# Editing a nanobody against a DUF2007 protein

The target is a DUF2007 domain-containing protein from Bacillota, possibly a single domain of it: MFLFNKEDVYIGYSLEELSKVREILEKEGIKYIYKVINHSDTSKSILGSFGTKMDYEKQYIVSVKKNDYEKAKYLTNSVLHP

The starting binder is a nanobody: QVQLQESGGGLVQPGGSLRLSCAASGFTVSDYSMNWVRQAPGEGREWVSSISDLGGETYYADSVKGRFTIARDNVKNTLYLLMDSLKSDDTAVYYCARSEWHHDHDPSDFTSWGQGTQVTVSS

Computed backbone of the complex, before any changes:
């Protein structure tokens, strides 16, 4: 149900990239959701676990409504790969 | 559990001012796009204003721009709408609402709503 309402236009680990994507979508008036997925495995030790590197512990996903996908994806690519 | 409760409505004369409040519980207002929406008698819901979690940017419908100010108090977990230079066309029930979507002024996308507070502007 909710999977049919949105499509992912950015999946990554960079706050800088996330900020750029959010900014262009805001500037262009494209509504979006973002989620932070913490990949720290709670079944593994948090104390220096191999999966606790800051660069890969948080995954950022930006999604848009299906009807906005093509435009949003184009804009996202243009700001991340100018 | 998510709850939103508006207050501060009332009867005012044209040109008057009101401050609406929306007390939130069950979530942190600064984590979401928060919205004011109004519904005049016999009309659909009209988006009025939003404040973003992204740096707290504010957005306004053209009909209220320059007269209304949205703000939030993160300590009190409360959303505000300061309404100045009120006109008869501002008469409506005012709702606060939470959205999962950013930069979205379509009330059908909002997920949590308050019960509303009546604002009446009449001479």
């Amino acid at each position: 149900m909710f999977l049919f309402n949105k499509e992912d236009v950015y999946i990554g680990y960079s706050l800088e990239e996330l900020s750029k994507v959010r900014e262009i979508l805001e500037k262009e008036g494209i509504k979006y959701i973002y989620k932070v997925i913490n990949h720290s495995d709670t079944s593994k030790s948090i104390l220096g676990s191999f999966g606790t590197k800051m660069d890969y512990e948080k995954q950022y996903i930006v999604s848009v409504k299906k009807n906005d996908y093509e435009k949003a994806k184009y804009l996202t690519n243009s700001v991340l790969h100018p | 559990q998510v709850q939103l409760q508006e207050s501060g409505g009332g009867l005012v004369q044209p040109g008057g001012s009101l401050r609406l409040s929306c007390a939130a519980s069950g979530f942190t207002v600064s984590d979401y796009s928060m919205n004011w929406v109004r519904q005049a008698p016999g009309e659909g819901r009209e988006w009025v204003s939003s404040i973003s979690d992204l740096g707290g940017e504010t957005y306004y419908a053209d009909s209220v721009k320059g007269r209304f100010t949205i703000a939030r108090d993160n300590v009190k977990n409360t959303l505000y709408l300061l309404m100045d230079s009120l006109k008869s066309d501002d008469t409506a029930v005012y709702y606060c609402a939470r959205s999962e979507w950013h930069h979205d002024h379509d009330p059908s996308d909002f997920t949590s709503w308050g019960q509303g507070t009546q604002v009446t502007v009449s001479s």

All structures and outcomes here are computed predictions, untested by experiment. Residues are numbered sequentially along each chain, not by an antibody scheme.

The nanobody sits on the target through two loops. CDR2 faces a helix: its Asp53 forms a salt bridge with target Arg22 and a hydrogen bond to nearby Tyr34, its Leu54 rests on Arg22 and Glu26, and its Tyr59 hydrogen-bonds to Glu26.

CDR3 covers the adjoining loop and strands. Its Trp101 lies across target Lys31, Tyr32, Ile33, Val64 and Lys65, its His102 pairs backbones with Tyr32, and its His103 leans on Glu26 and Gly29. Binder Asp104 and Asp109 form salt bridges with target Lys31, and Asp109 also reaches Lys65.

Each trial edits the best binder so far, called the parent.

1. If the binder undergoes His103→Asn, its complex is predicted to form about as readily. The CDR3 ring that leaned on target Glu26 and Gly29 becomes an amide that hydrogen-bonds to the backbone of Glu26 and Ile30. Binder Asp53 meanwhile loses its bond to target Tyr34, which may offset the gain. The parent stays.

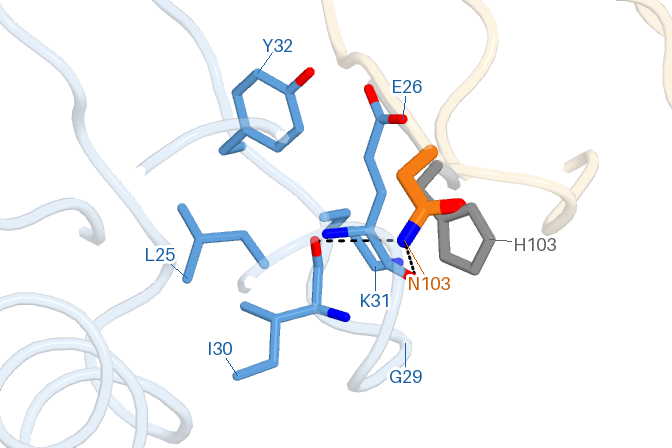
His103→Asn near target Glu26, Gly29 and Ile30, with the old side chain gray, the new one orange and target residues blue. Throughout, dashed lines are the polar contacts of just the one model drawn; the discussion ignores those that don't recur across predictions.

2. For Glu57→Ser + His103→Asn + Asp104→Asn + His105→Arg, predicted affinity rises. Binder Asn103 bonds to the target backbone at Leu25, Glu26 and Ile30, while Asn104 stays against target Lys31 without the former salt bridge. Ser57 and Arg105 only graze target Glu26, which gains a bond from binder Ser52. Removing two acids and adding a base may suit the helix's glutamates, though no single edit can take the credit. This becomes the parent.

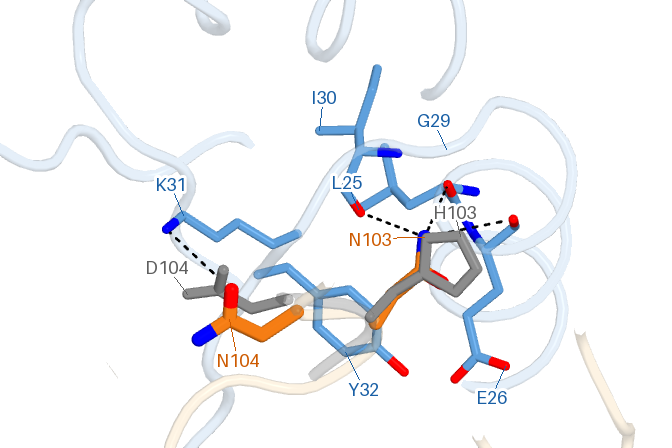
His103→Asn + Asp104→Asn beside target Leu25, Glu26, Ile30 and Lys31.

3. The affinity prediction for Trp101→Arg + Arg105→Phe is a steep decline from the parent. The variant has no reliable placement, so its contacts are unknown. Binder Trp101 had covered a broad patch that includes target Lys31 and Lys65, where a positive charge seems ill suited, whereas Arg105 was peripheral. That points toward position 101 without isolating it.

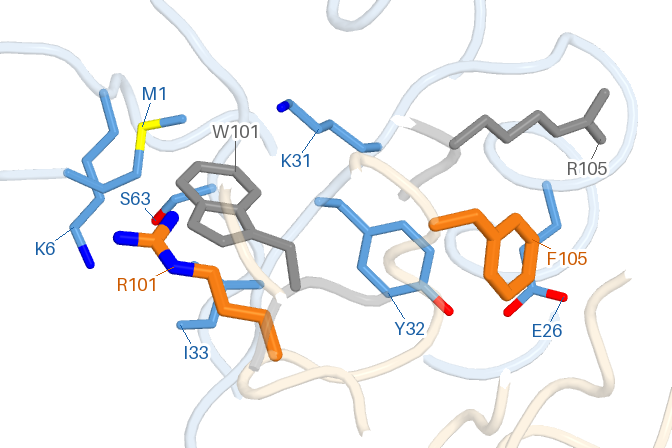
Trp101→Arg + Arg105→Phe laid onto the parent's pose, near target Glu26, Lys31, Tyr32 and Ile33.

4. With Tyr59→Ala, the complex is expected to form about as readily. Alanine gives up the CDR2 tyrosine's hydrogen bond and ring contact with target Glu26, and binder Ser52 loses its bond there too. These contacts appear dispensable, perhaps because water can satisfy the glutamate instead. The parent keeps Tyr59.

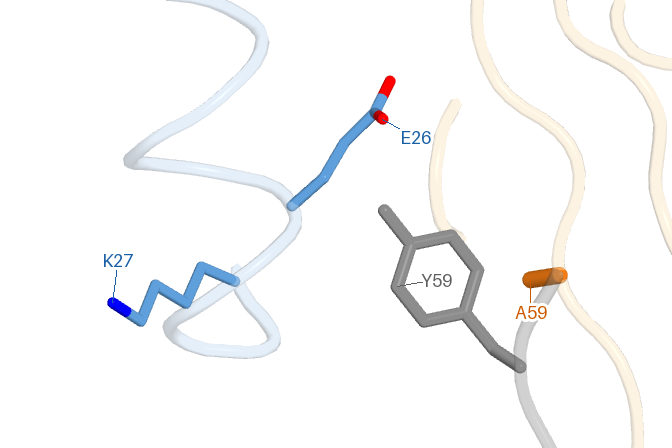
Tyr59→Ala beside target Glu26 and Lys27.

5. For Ser57→Glu + His102→Tyr + Asn103→His + Asn104→Asp, modelled affinity falls sharply, and no dependable pose emerges. Three edits restore starting residues, bringing back two acids and removing the amide that held the target backbone. The fourth puts a larger ring where binder His102 met target Tyr32 and Tyr34. Crowding, the reversions or both could be responsible.

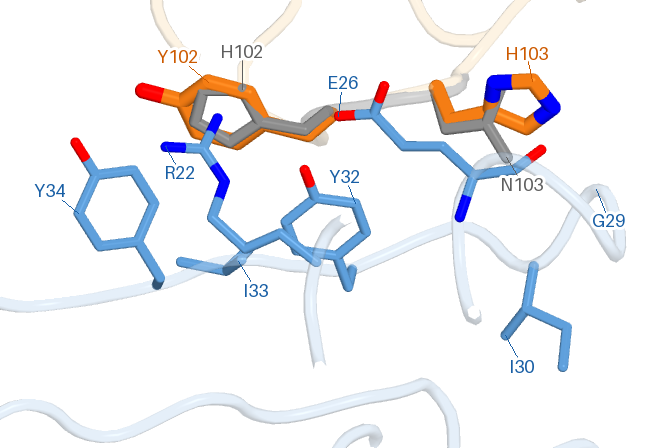
His102→Tyr + Asn103→His near target Glu26, Ile30, Tyr32 and Tyr34.

6. Asp53→Asn brings a decline in predicted affinity. This CDR2 edit keeps the side chain's size but removes its charge, and the salt bridge to target Arg22 becomes an ordinary hydrogen bond. Binder Asn53 and Leu54 settle against target Tyr34, while His102 leaves it and other contacts with target Glu23 and Glu26 lapse. The likely lesson is that Arg22 prefers a charged partner.

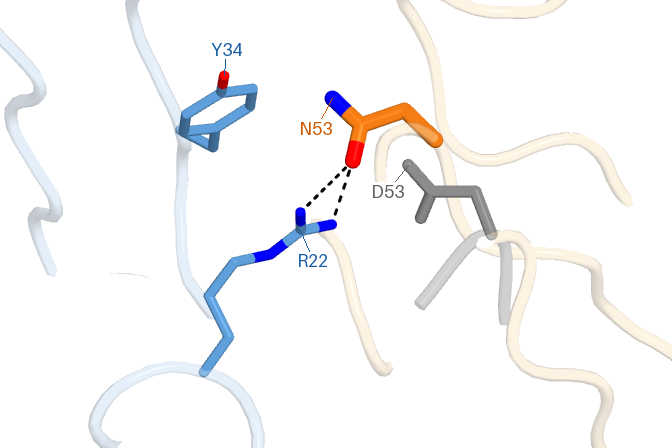
Asp53→Asn with target Arg22 and Tyr34.

7. If the binder undergoes Tyr59→Glu + Asp109→Gln, the complex is predicted to form less readily. Position 59 loses contact with target Glu26, and position 109 in CDR3 trades its salt bridge to target Lys31 for a hydrogen bond. Since alanine was tolerated at 59, the missing tyrosine is an unlikely explanation alone. The lost charge pair may matter, as may repulsion between the new glutamate and Glu26.

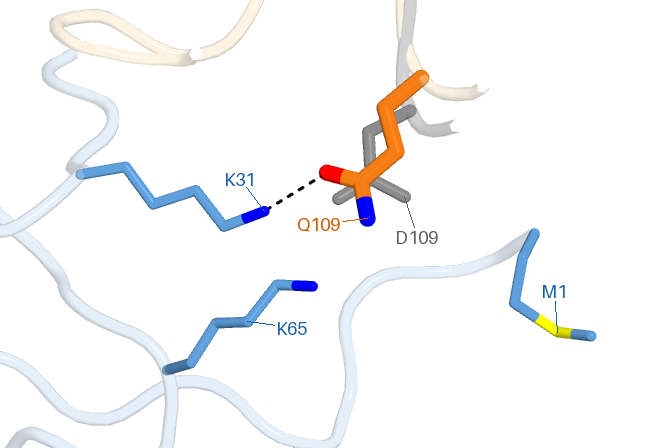
Asp109→Gln near target Met1, Lys31 and Lys65.

8. For Tyr59→His + His102→Ala + Asn103→Gln + Arg105→Tyr, computed affinity drops far below the parent's. The binder cannot be placed with confidence. Alanine removes the ring that lay against target Tyr32 and Tyr34, and glutamine's extra carbon may carry the amide past the target backbone that Asn103 reached. With four simultaneous edits, these remain guesses.

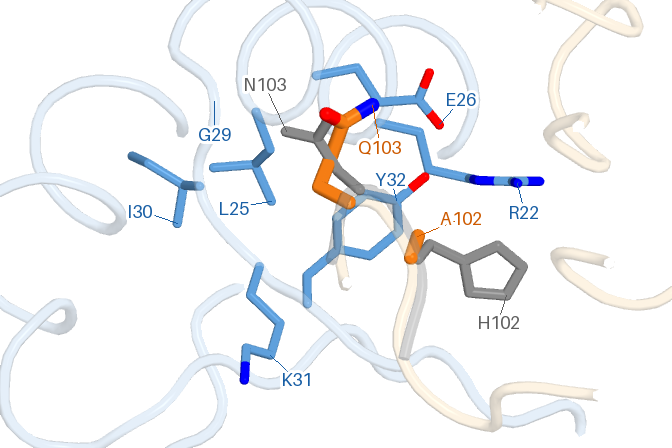
Asn103→Gln + His102→Ala near target Leu25, Glu26, Ile30 and Tyr32.

9. The affinity forecast for Trp101→Lys is a large decline, again without a trustworthy pose. This time the CDR3 tryptophan is tested alone. Its broad, flat ring can cover target Ile33, Val64 and the hydrocarbon stems of Lys31 and Lys65. A thin, flexible lysine probably covers little of that surface and brings like charges together.

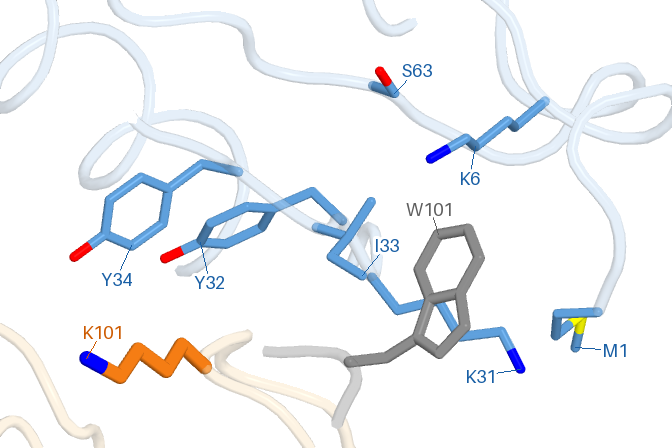
Trp101→Lys laid onto the parent's pose, near target Lys31, Tyr32 and Ile33.

10. With His102→Met, the modelled complex forms about as readily. Methionine retains both the backbone hydrogen bond and the packing with target Tyr32, although contact with Tyr34 and some CDR2 contacts with the helix disappear. A backbone bond needs no particular side chain, which may explain why the ring is replaceable here. The parent keeps His102.

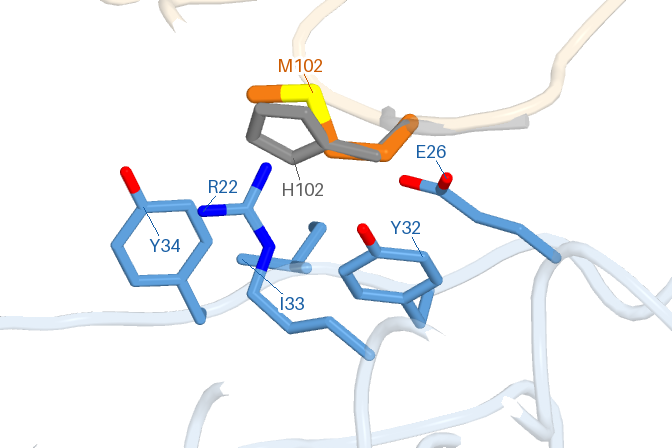
His102→Met beside target Tyr32, Ile33 and Tyr34.

11. For Pro107→Val, predicted affinity rises. Neither residue makes lasting contact with the target from this CDR3 position, and binder Asn103 even loses its packing against target Ile30. The contacts do not explain the gain, though releasing proline's backbone constraint might help the loop settle. Val107 is carried forward.

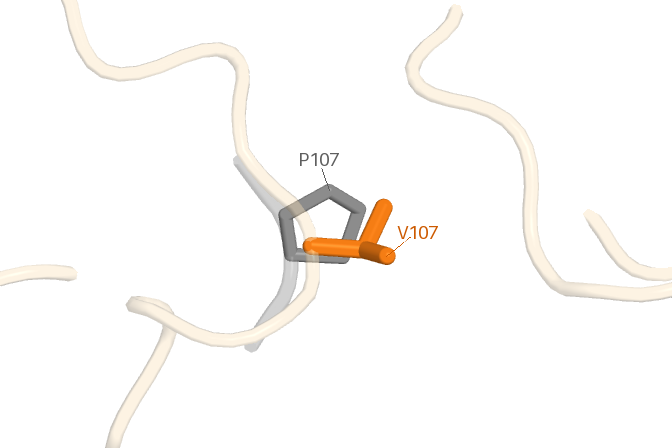
Pro107→Val, with no target residue close enough to draw.

12. Val29→Phe + Gly55→Lys gives an improvement in predicted affinity. Where the CDR2 glycine had no steady partner, lysine forms a salt bridge with target Glu23, extending the charge pairing along the helix. Binder position 29, in CDR1, stays off the target. The bridge is the visible explanation, but an indirect effect of phenylalanine is possible. Both edits enter the parent.

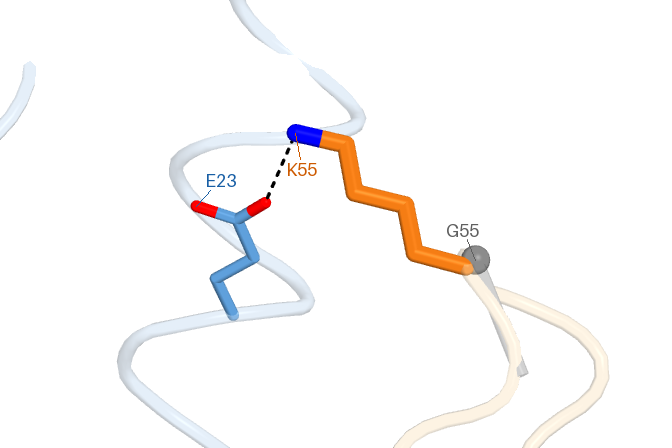
Gly55→Lys beside target Glu23.

13. If the binder undergoes Asp53→Trp, the complex is expected to form far less readily. Tryptophan lies against target Arg22 and hydrogen-bonds to Glu26 and Tyr32, but the salt bridge is gone. Its bulk seems to disturb CDR2 as well: binder Leu54, Lys55 and Tyr59 lose their respective interactions with target Arg22, Glu23 and Glu26. New contacts at one position can cost more among its neighbors.

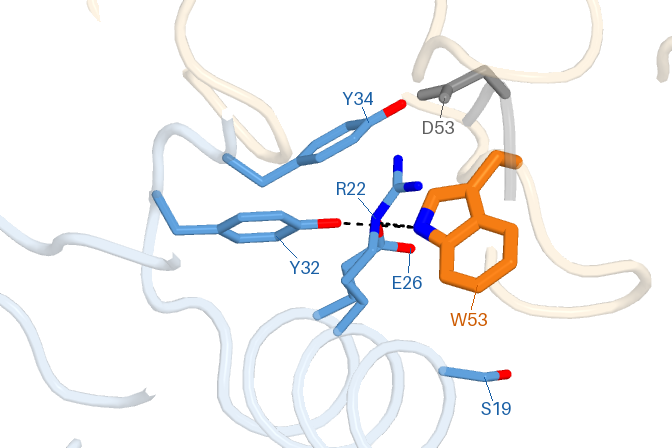
Asp53→Trp among target Arg22, Glu26, Tyr32 and Tyr34.

14. For Ser33→Ala + Asp53→Gly + Glu100→Asp + His102→Gln, computed affinity falls steeply, leaving the pose uncertain. In the parent, binder Ser33 has no stable target contact and Glu100 only brushes target Tyr32 and Ile33. Losing the acid that pairs with target Arg22 is a plausible cause, given trials 6 and 13, but the other edits may contribute.

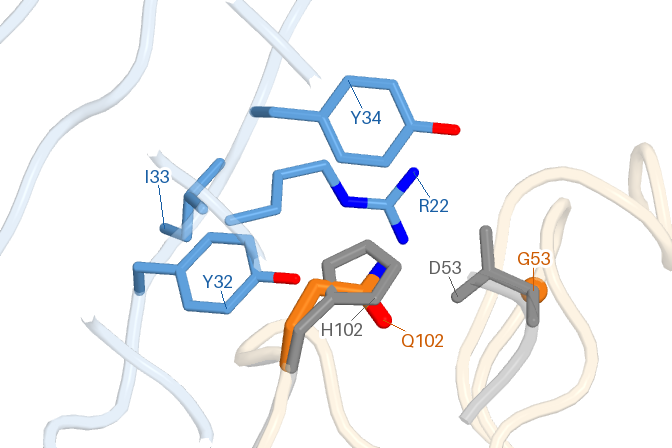
His102→Gln + Asp53→Gly near target Arg22, Tyr32 and Tyr34.

15. The affinity prediction for Lys55→Gly + His102→Gln + Asn104→Asp + Asp109→Glu is a large decline. CDR3 still looks well connected: its Gln102 keeps the backbone bond to target Tyr32, its Glu109 bridges Lys31 and Lys65, and its Asp104 regains a bridge to Lys31. CDR2, however, loses the salt bridge to target Glu23, and its Leu54 leaves Arg22 and Glu23. A looser hold on the helix may outweigh the added charge pair, although the edits cannot be separated.

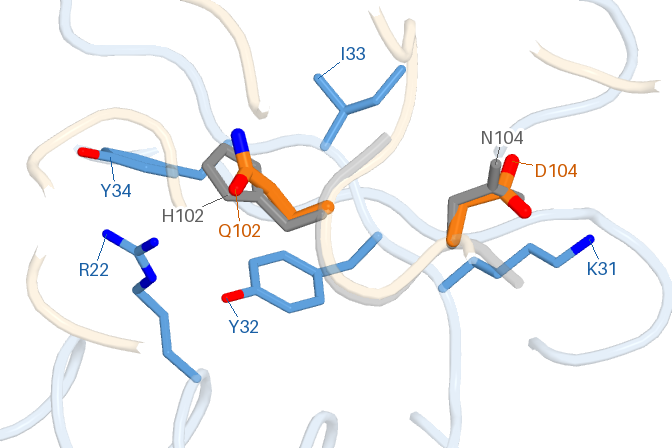
His102→Gln + Asn104→Asp beside target Lys31, Tyr32 and Tyr34.

16. With Asp53→Ala + Leu54→Val, the complex is predicted to form much less readily. Alanine hardly reaches target Arg22, the aspartate's former charge partner. Valine meets only Arg22, whereas leucine also spanned target Ser19 and Glu23. Shortening both CDR2 side chains appears to sacrifice charge pairing and helix coverage together.

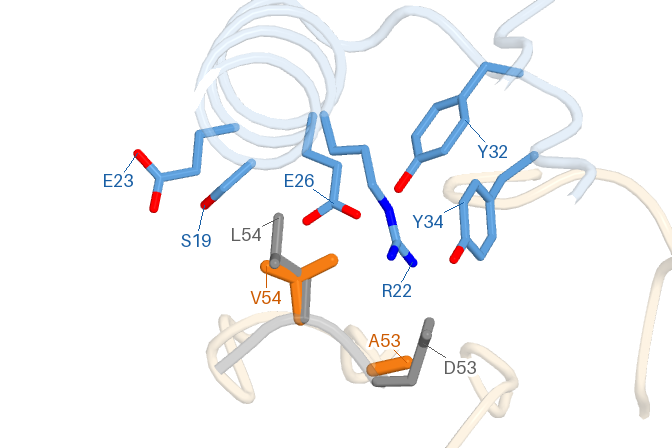
Leu54→Val + Asp53→Ala near target Ser19, Arg22 and Glu23.

17. For Asp53→Trp + Trp101→Ile, expected affinity falls a long way, and no reliable placement is found. The binder loses both the acid facing target Arg22 and the ring spread over the target strands. Isoleucine is hydrophobic but may be too small. Because Asp53→Trp was already very costly alone, this trial cannot settle that point.

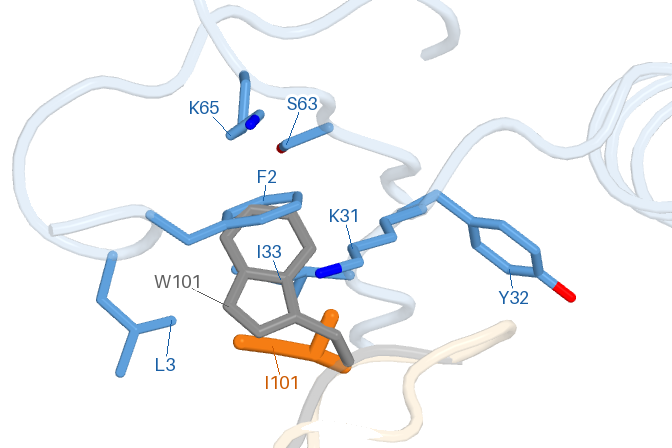
Trp101→Ile near target Lys31, Tyr32, Ile33 and Lys65.

The best design overall is the parent from trial 12, carrying Val29→Phe + Gly55→Lys + Glu57→Ser + His103→Asn + Asp104→Asn + His105→Arg + Pro107→Val. It is predicted to bind far better than the starting nanobody, and its interface is modelled with confidence.

Its sequence is: QVQLQESGGGLVQPGGSLRLSCAASGFTFSDYSMNWVRQAPGEGREWVSSISDLKGSTYYADSVKGRFTIARDNVKNTLYLLMDSLKSDDTAVYYCARSEWHNNRDVSDFTSWGQGTQVTVSS

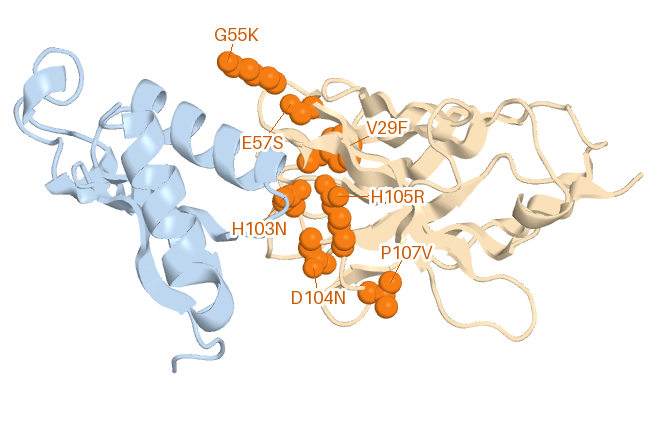
The whole final complex, with the target pale blue, the binder pale orange and side chains that differ from the start as orange spheres.

Along the target's helix, the predictions favor matched charges around a hydrophobic contact. Binder position 53 wants a short acid facing target Arg22, and even the similarly shaped asparagine falls short. Leucine at 54 covers the helix, and lysine at 55 pairs with target Glu23, although neither was tested alone.

Over the target's loop and strands, they favor the broad aromatic ring of binder Trp101 and a residue at 102 that pairs backbones with target Tyr32, where histidine and methionine both serve. The best design also has Asn103 bonding to the target backbone, a neutral Asn104 against target Lys31, and Asp109 pairing with Lys31 and Lys65. Support for these three comes from combined edits. Away from direct contact, valine is preferred to proline at binder position 107.

The predictions argue against neutralizing Asp53, replacing it with a bulky ring, or putting a positive side chain at 101. They also caution against judging by contacts alone: binder Tyr59 can lose its hydrogen bond at little cost, and an extra salt bridge to target Lys31 does not rescue a design that has loosened its hold on the helix.